User: The target is Replication factor A C-terminal domain-containing protein, from Neocallimastigaceae.

Target sequence: MPITKIRNILSSKQIPNKYRCRVKVVDYMPRKFENFTRPYCTICKKTFDKVKDHEPVCVRCEASGNKIKYAFLFSLLVEDDGKHFLPIIIFEIGKLWKFGTKHYYIDKEKVIGGSKTTLCGNYFDVCIERYKTKQGIRQKVFDTRLI

Starting antibody Fv: VH: QVQLVQSGAEVKKPGSSVKVSCKASGYNIKYYSMHWVRQAPGQGLEWIGYIFLVMGATEYNQKFKDKATITADESTNTAYMELSSLRSEDTAVYYCARINLNSGYWGQGTLVTVSS VL: DIQMTQSPSTLSASVGDRVTITCSASSSVIAIHWYQQKPGKAPKLLIYTNSNLASGVPARFSGSGSGTEFTLTISSLQPDDFATYYCHQVSDAPFTFGQGTKVEVK

Expert: Every structure and change in binding described here is predicted, not measured.

User: Numbering each chain sequentially, with H: for heavy, L: for light and no prefix for the target, what do H:asparagine 100 to proline and H:leucine 101 to phenylalanine do?

Expert: They bring a large predicted loss. In the parent, the best design so far, these CDR-H3 residues lie against the target, H:Asn100 grazing Val26 and Asp27 and H:Leu101 resting on Tyr28 and Cys120. The candidate cannot be placed reliably, so the cause is unclear.

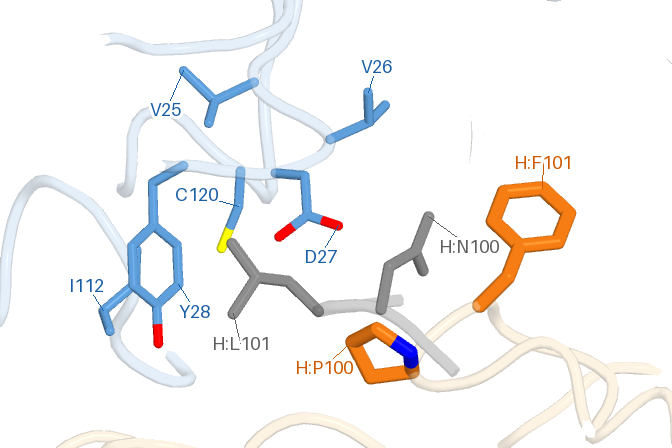
H:Pro100 and H:Phe101 are overlaid on the parent's pose near Val26, Tyr28 and Cys120, with old side chains gray, new ones orange and target residues blue. Throughout, dashed lines are the polar contacts of just the one model drawn; the text goes by what most predictions agree on, which may be fewer bonds.

User: What about L:valine 90 to leucine with L:serine 91 to isoleucine?

Expert: The pair is predicted to be deleterious. Both CDR-L3 positions keep their backbone hydrogen bonds to Tyr28, and L:91 still meets Phe33, so the contacts offer no explanation.

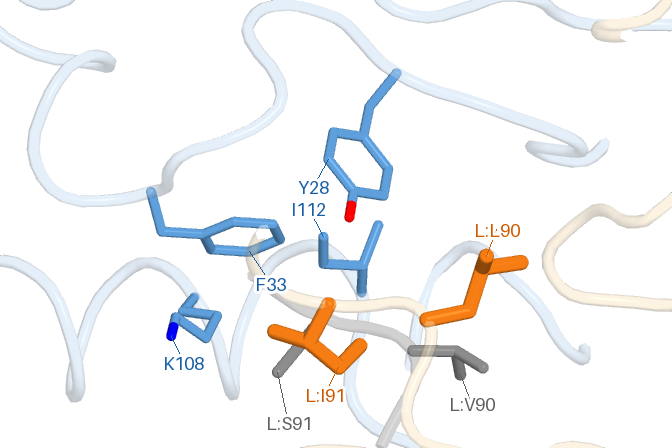
L:Leu90 and L:Ile91 are shown with Tyr28 and Phe33.

User: And L:isoleucine 30 to valine with L:aspartate 92 to tryptophan?

Expert: This is expected to reduce affinity. L:30, in CDR-L1, stays marginal. The tryptophan covers Arg31, Lys32, Phe33 and Phe36 but gives up the aspartate's hydrogen bond to the Phe33 backbone. An acid may suit this basic neighborhood better.

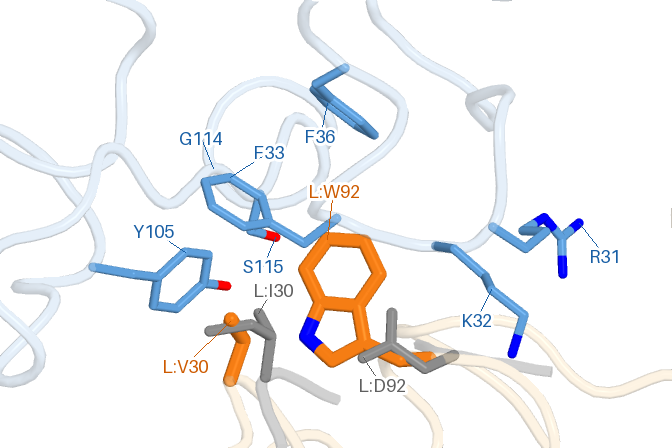
L:Trp92 and L:Val30 are shown with Arg31, Lys32, Phe33, Phe36 and Gly114.

User: How does L:isoleucine 30 to glycine fare?

Expert: It is predicted to be beneficial and becomes the parent. The isoleucine only brushed Ile112 and Gly113. Without it, L:Ser28 gains a backbone hydrogen bond to Lys108, and H:Leu101 packs against Val26 and bonds to it backbone to backbone. Removing bulk may let the antibody settle closer.

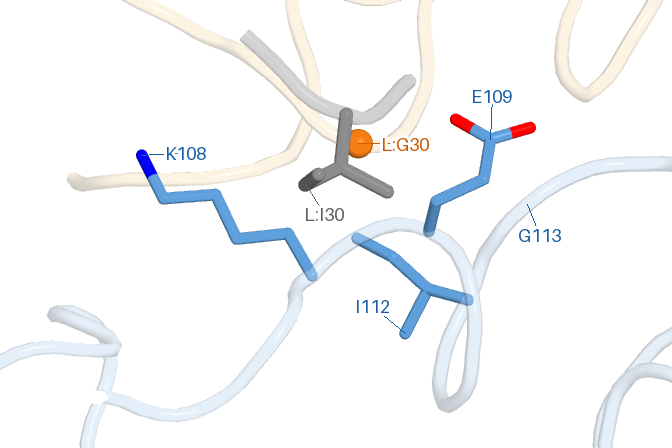
L:Gly30 is shown with Lys108, Glu109, Ile112 and Gly113.

User: What of H:tyrosine 31 to phenylalanine with H:tyrosine 32 to proline?

Expert: The result is a predicted gain, and both carry forward. These CDR-H1 positions still touch Phe85, while H:Phe31 also reaches Leu77 and Pro87, a nonpolar patch that plausibly favors a ring without a hydroxyl. H:Ser33 adds a hydrogen bond to Asp27.

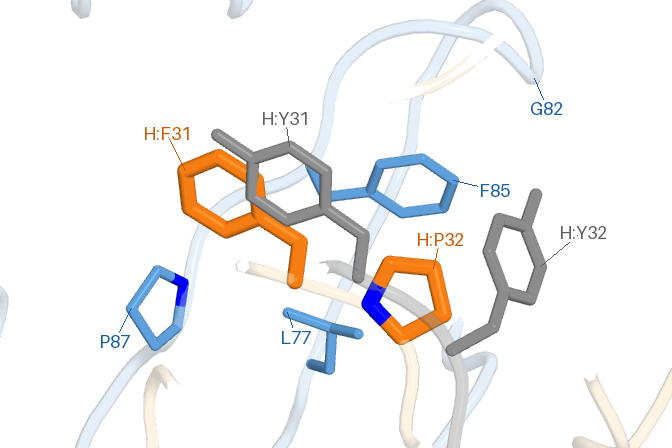
H:Phe31 and H:Pro32 are shown with Leu77, Phe85 and Pro87.

User: What does H:serine 33 to proline do?

Expert: It is predicted to be harmful. The serine hydrogen-bonds to Asp27 and Arg31, whereas proline, lacking a donor, simply leans on Met29. The pose shifts, H:Phe31 and H:Pro32 leave Phe85, and H:Lys30 comes close to the similarly charged Arg138.

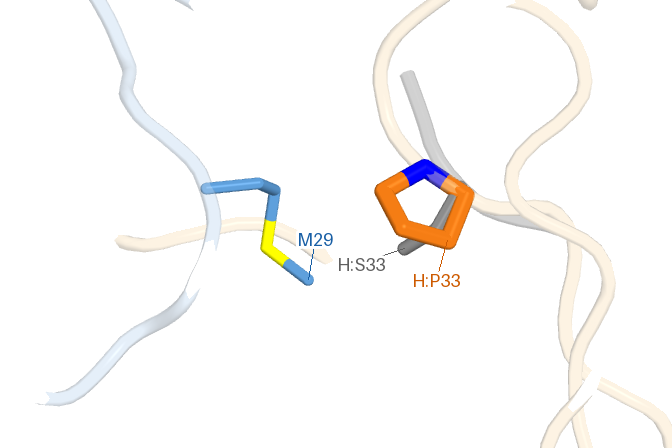
H:Pro33 is shown with Met29, with the parent overlaid on the new pose.

User: And H:proline 32 to phenylalanine with H:asparagine 102 to tyrosine?

Expert: This candidate is superior by the score and takes over as parent. H:32 stays on Phe85. Where the asparagine skimmed Lys24, Val26 and Glu79, H:Tyr102 lies against Val26, Cys120 and Gly121 and hydrogen-bonds to the Gly121 backbone. That added reach probably helps, though neither mutation is tested alone.

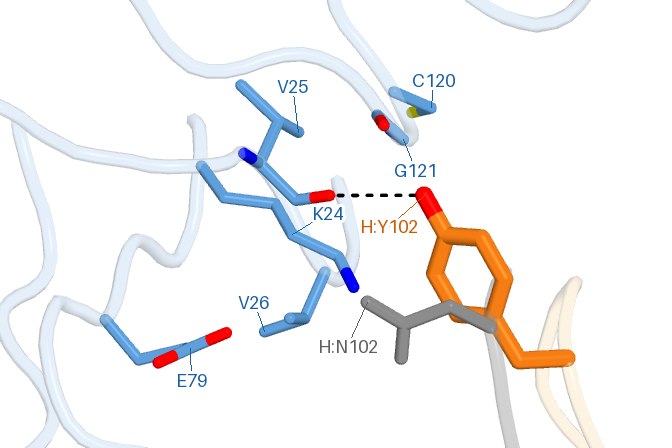
H:Tyr102 is shown with Val26, Cys120 and Gly121.

User: What about L:valine 29 to alanine with L:alanine 93 to serine?

Expert: They are expected to enhance affinity, and both are kept. L:29 still only grazes Lys108, L:93 retains its backbone hydrogen bonds with Arg31 and Lys32, and L:Asp92 now rests on Phe33. These small differences do not clearly explain the result.

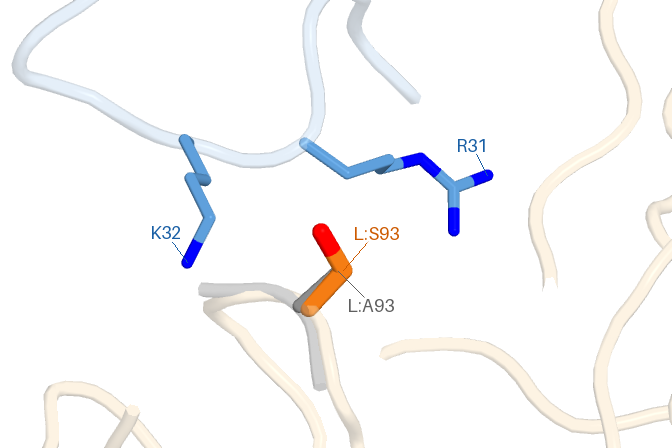
L:Ser93 is shown with Arg31 and Lys32.

User: How about H:phenylalanine 52 to aspartate with L:serine 93 to alanine?

Expert: The predicted loss is large. In CDR-H2, the ring spans Asp27, Met29, Arg31 and Leu77, but aspartate touches only Met29. L:93 keeps its backbone bonds, so the missing ring is the likelier cause.

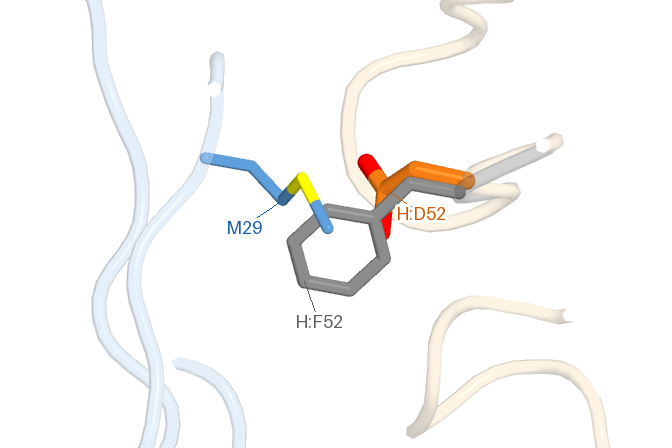
H:Asp52 is shown with Met29, with the parent overlaid on the new pose.

User: And H:phenylalanine 52 to asparagine with L:serine 93 to arginine?

Expert: These are predicted to be strongly deleterious, and no dependable pose emerges. The same ring is removed, and arginine beside Arg31 and Lys32 could add repulsion, but both reasons are inferences.

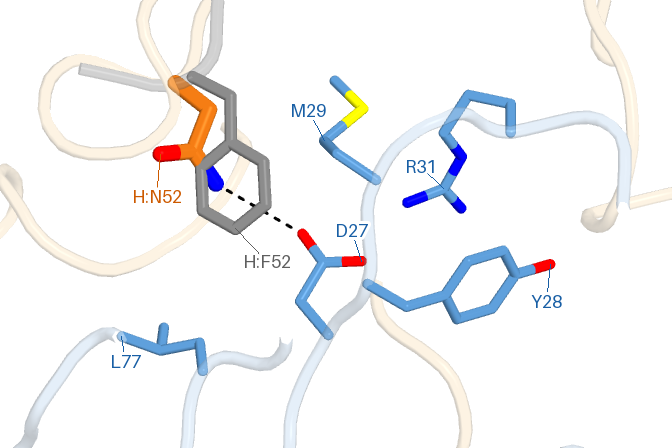
H:Asn52 is shown with Asp27, Met29, Arg31 and Leu77.

User: What happens with H:phenylalanine 31 to glutamine and H:methionine 55 to tryptophan?

Expert: Affinity is expected to fall sharply. Glutamine still meets Phe85, and tryptophan adds Tyr28 to the methionine's contacts with Met29, Ser75, Leu76, Leu77 and Pro87. However, H:Phe52 loses Met29 and Leu77, and H:Val54 loses Leu77, suggesting that the bulky ring crowds its neighbors.

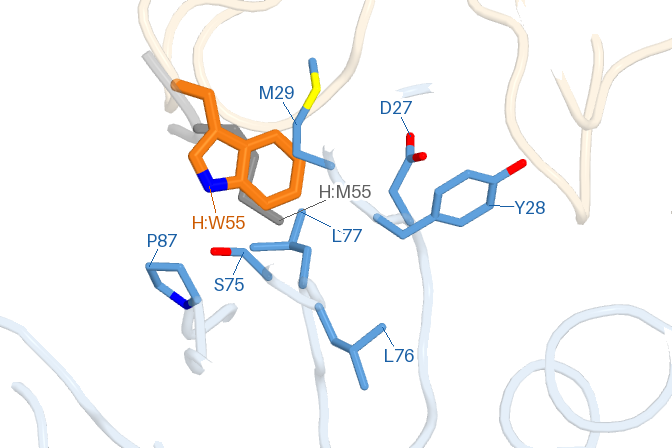
H:Trp55 is shown with Tyr28, Met29, Ser75, Leu76, Leu77 and Pro87.

User: What about H:phenylalanine 31 to tyrosine with H:tyrosine 102 to asparagine?

Expert: Restoring these starting residues is far inferior by the score. H:Tyr31 leaves Phe85 and barely reaches Leu77 and Pro87, while H:Asn102 touches Val26 but loses the Gly121 hydrogen bond. Either change could be responsible.

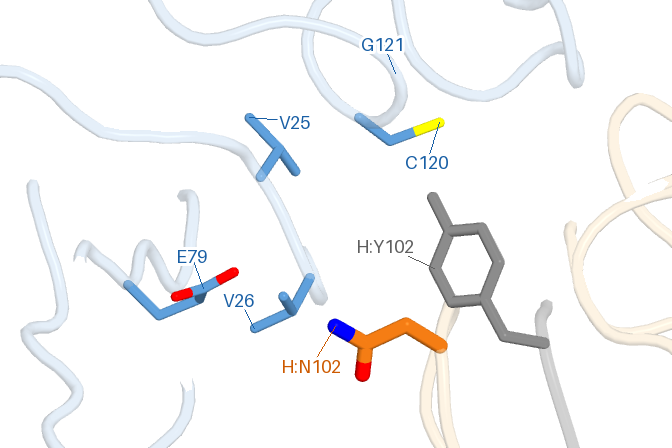
H:Asn102 is shown with Val26, Cys120 and Gly121.

User: And L:glycine 30 to threonine with L:valine 90 to isoleucine?

Expert: They are predicted to be very harmful. Threonine presses on Lys108, Glu109 and Ile112, where glycine made little contact, and L:Asp92 loses Phe33. L:90 only skims Tyr28 either way. This fits a need for space at L:30.

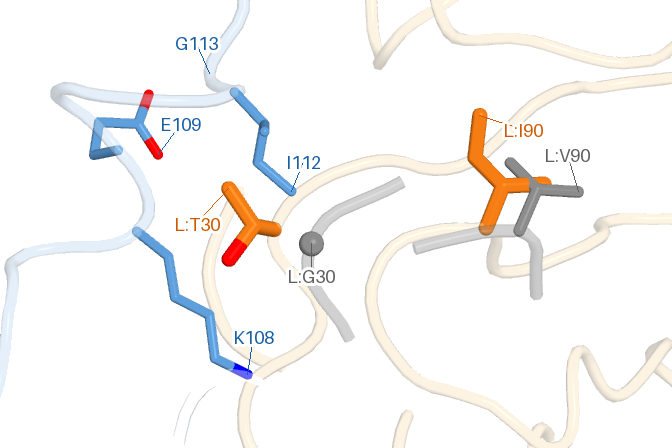
L:Thr30 and L:Ile90 are shown with Lys108, Glu109 and Ile112.

User: What do H:valine 54 to tyrosine and H:tyrosine 102 to valine do?

Expert: They give a large predicted loss. H:Tyr54 keeps Pro87 but loses Leu77, and H:Phe52 comes off Arg31. H:Val102 sits on Val26, with no side-chain donor to preserve the Gly121 bond. Both changes may contribute.

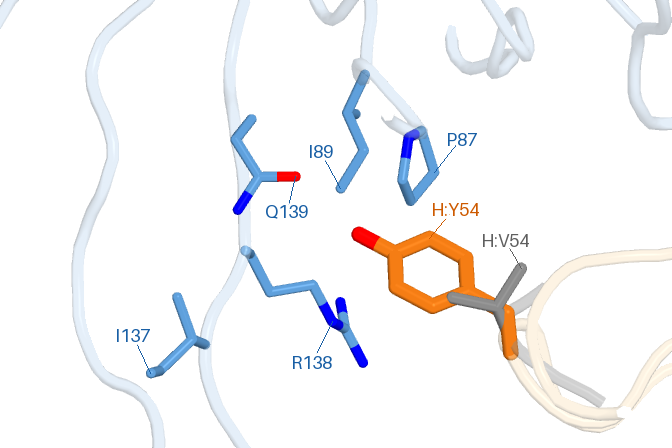
H:Tyr54 is shown with Pro87, Ile89 and Ile137, with the parent overlaid on the new pose.

User: Which design is best overall?

Expert: The one combining H:Phe31, H:Phe32, H:Tyr102, L:Ala29, L:Gly30 and L:Ser93. It is far superior to the start by the score, and its interface is modelled with confidence.

Its sequence: VH: QVQLVQSGAEVKKPGSSVKVSCKASGYNIKFFSMHWVRQAPGQGLEWIGYIFLVMGATEYNQKFKDKATITADESTNTAYMELSSLRSEDTAVYYCARINLYSGYWGQGTLVTVSS VL: DIQMTQSPSTLSASVGDRVTITCSASSSAGAIHWYQQKPGKAPKLLIYTNSNLASGVPARFSGSGSGTEFTLTISSLQPDDFATYYCHQVSDSPFTFGQGTKVEVK

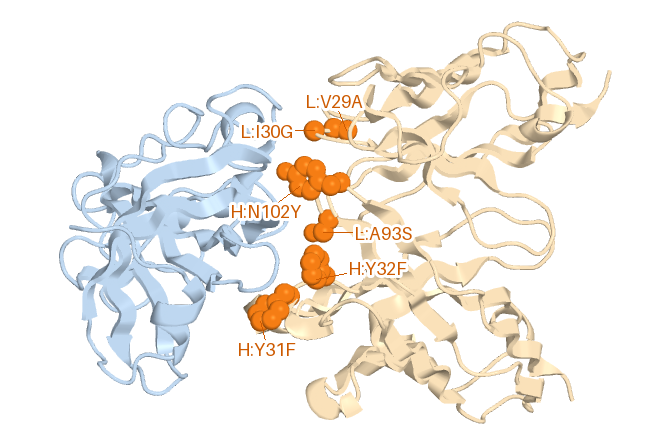
The final complex shows the target in pale blue, the antibody in pale orange and the changed side chains as orange spheres.

User: What does this target want from a binder?

Expert: The predictions favor nonpolar coverage of Met29, Leu77, Phe85 and Pro87, using phenylalanines at H:31, H:32 and H:52 and medium-sized side chains at H:Val54 and H:Met55. In CDR-H3, they favor H:Leu101 against Ile112 and Cys120, and H:Tyr102 bonding to the Gly121 backbone.

On the light chain, they favor glycine at L:30, backbone bonds from L:Ser91 and L:Ser93 to Tyr28, Arg31 and Lys32, and an acid at L:92, which forms a salt bridge with Lys108 in the final model.

They disfavor proline at H:33 and, with less certainty because the mutations come in pairs, small polar residues at H:52, loss of H:Tyr102, and extra bulk at H:54, H:55, L:30 or along CDR-L3.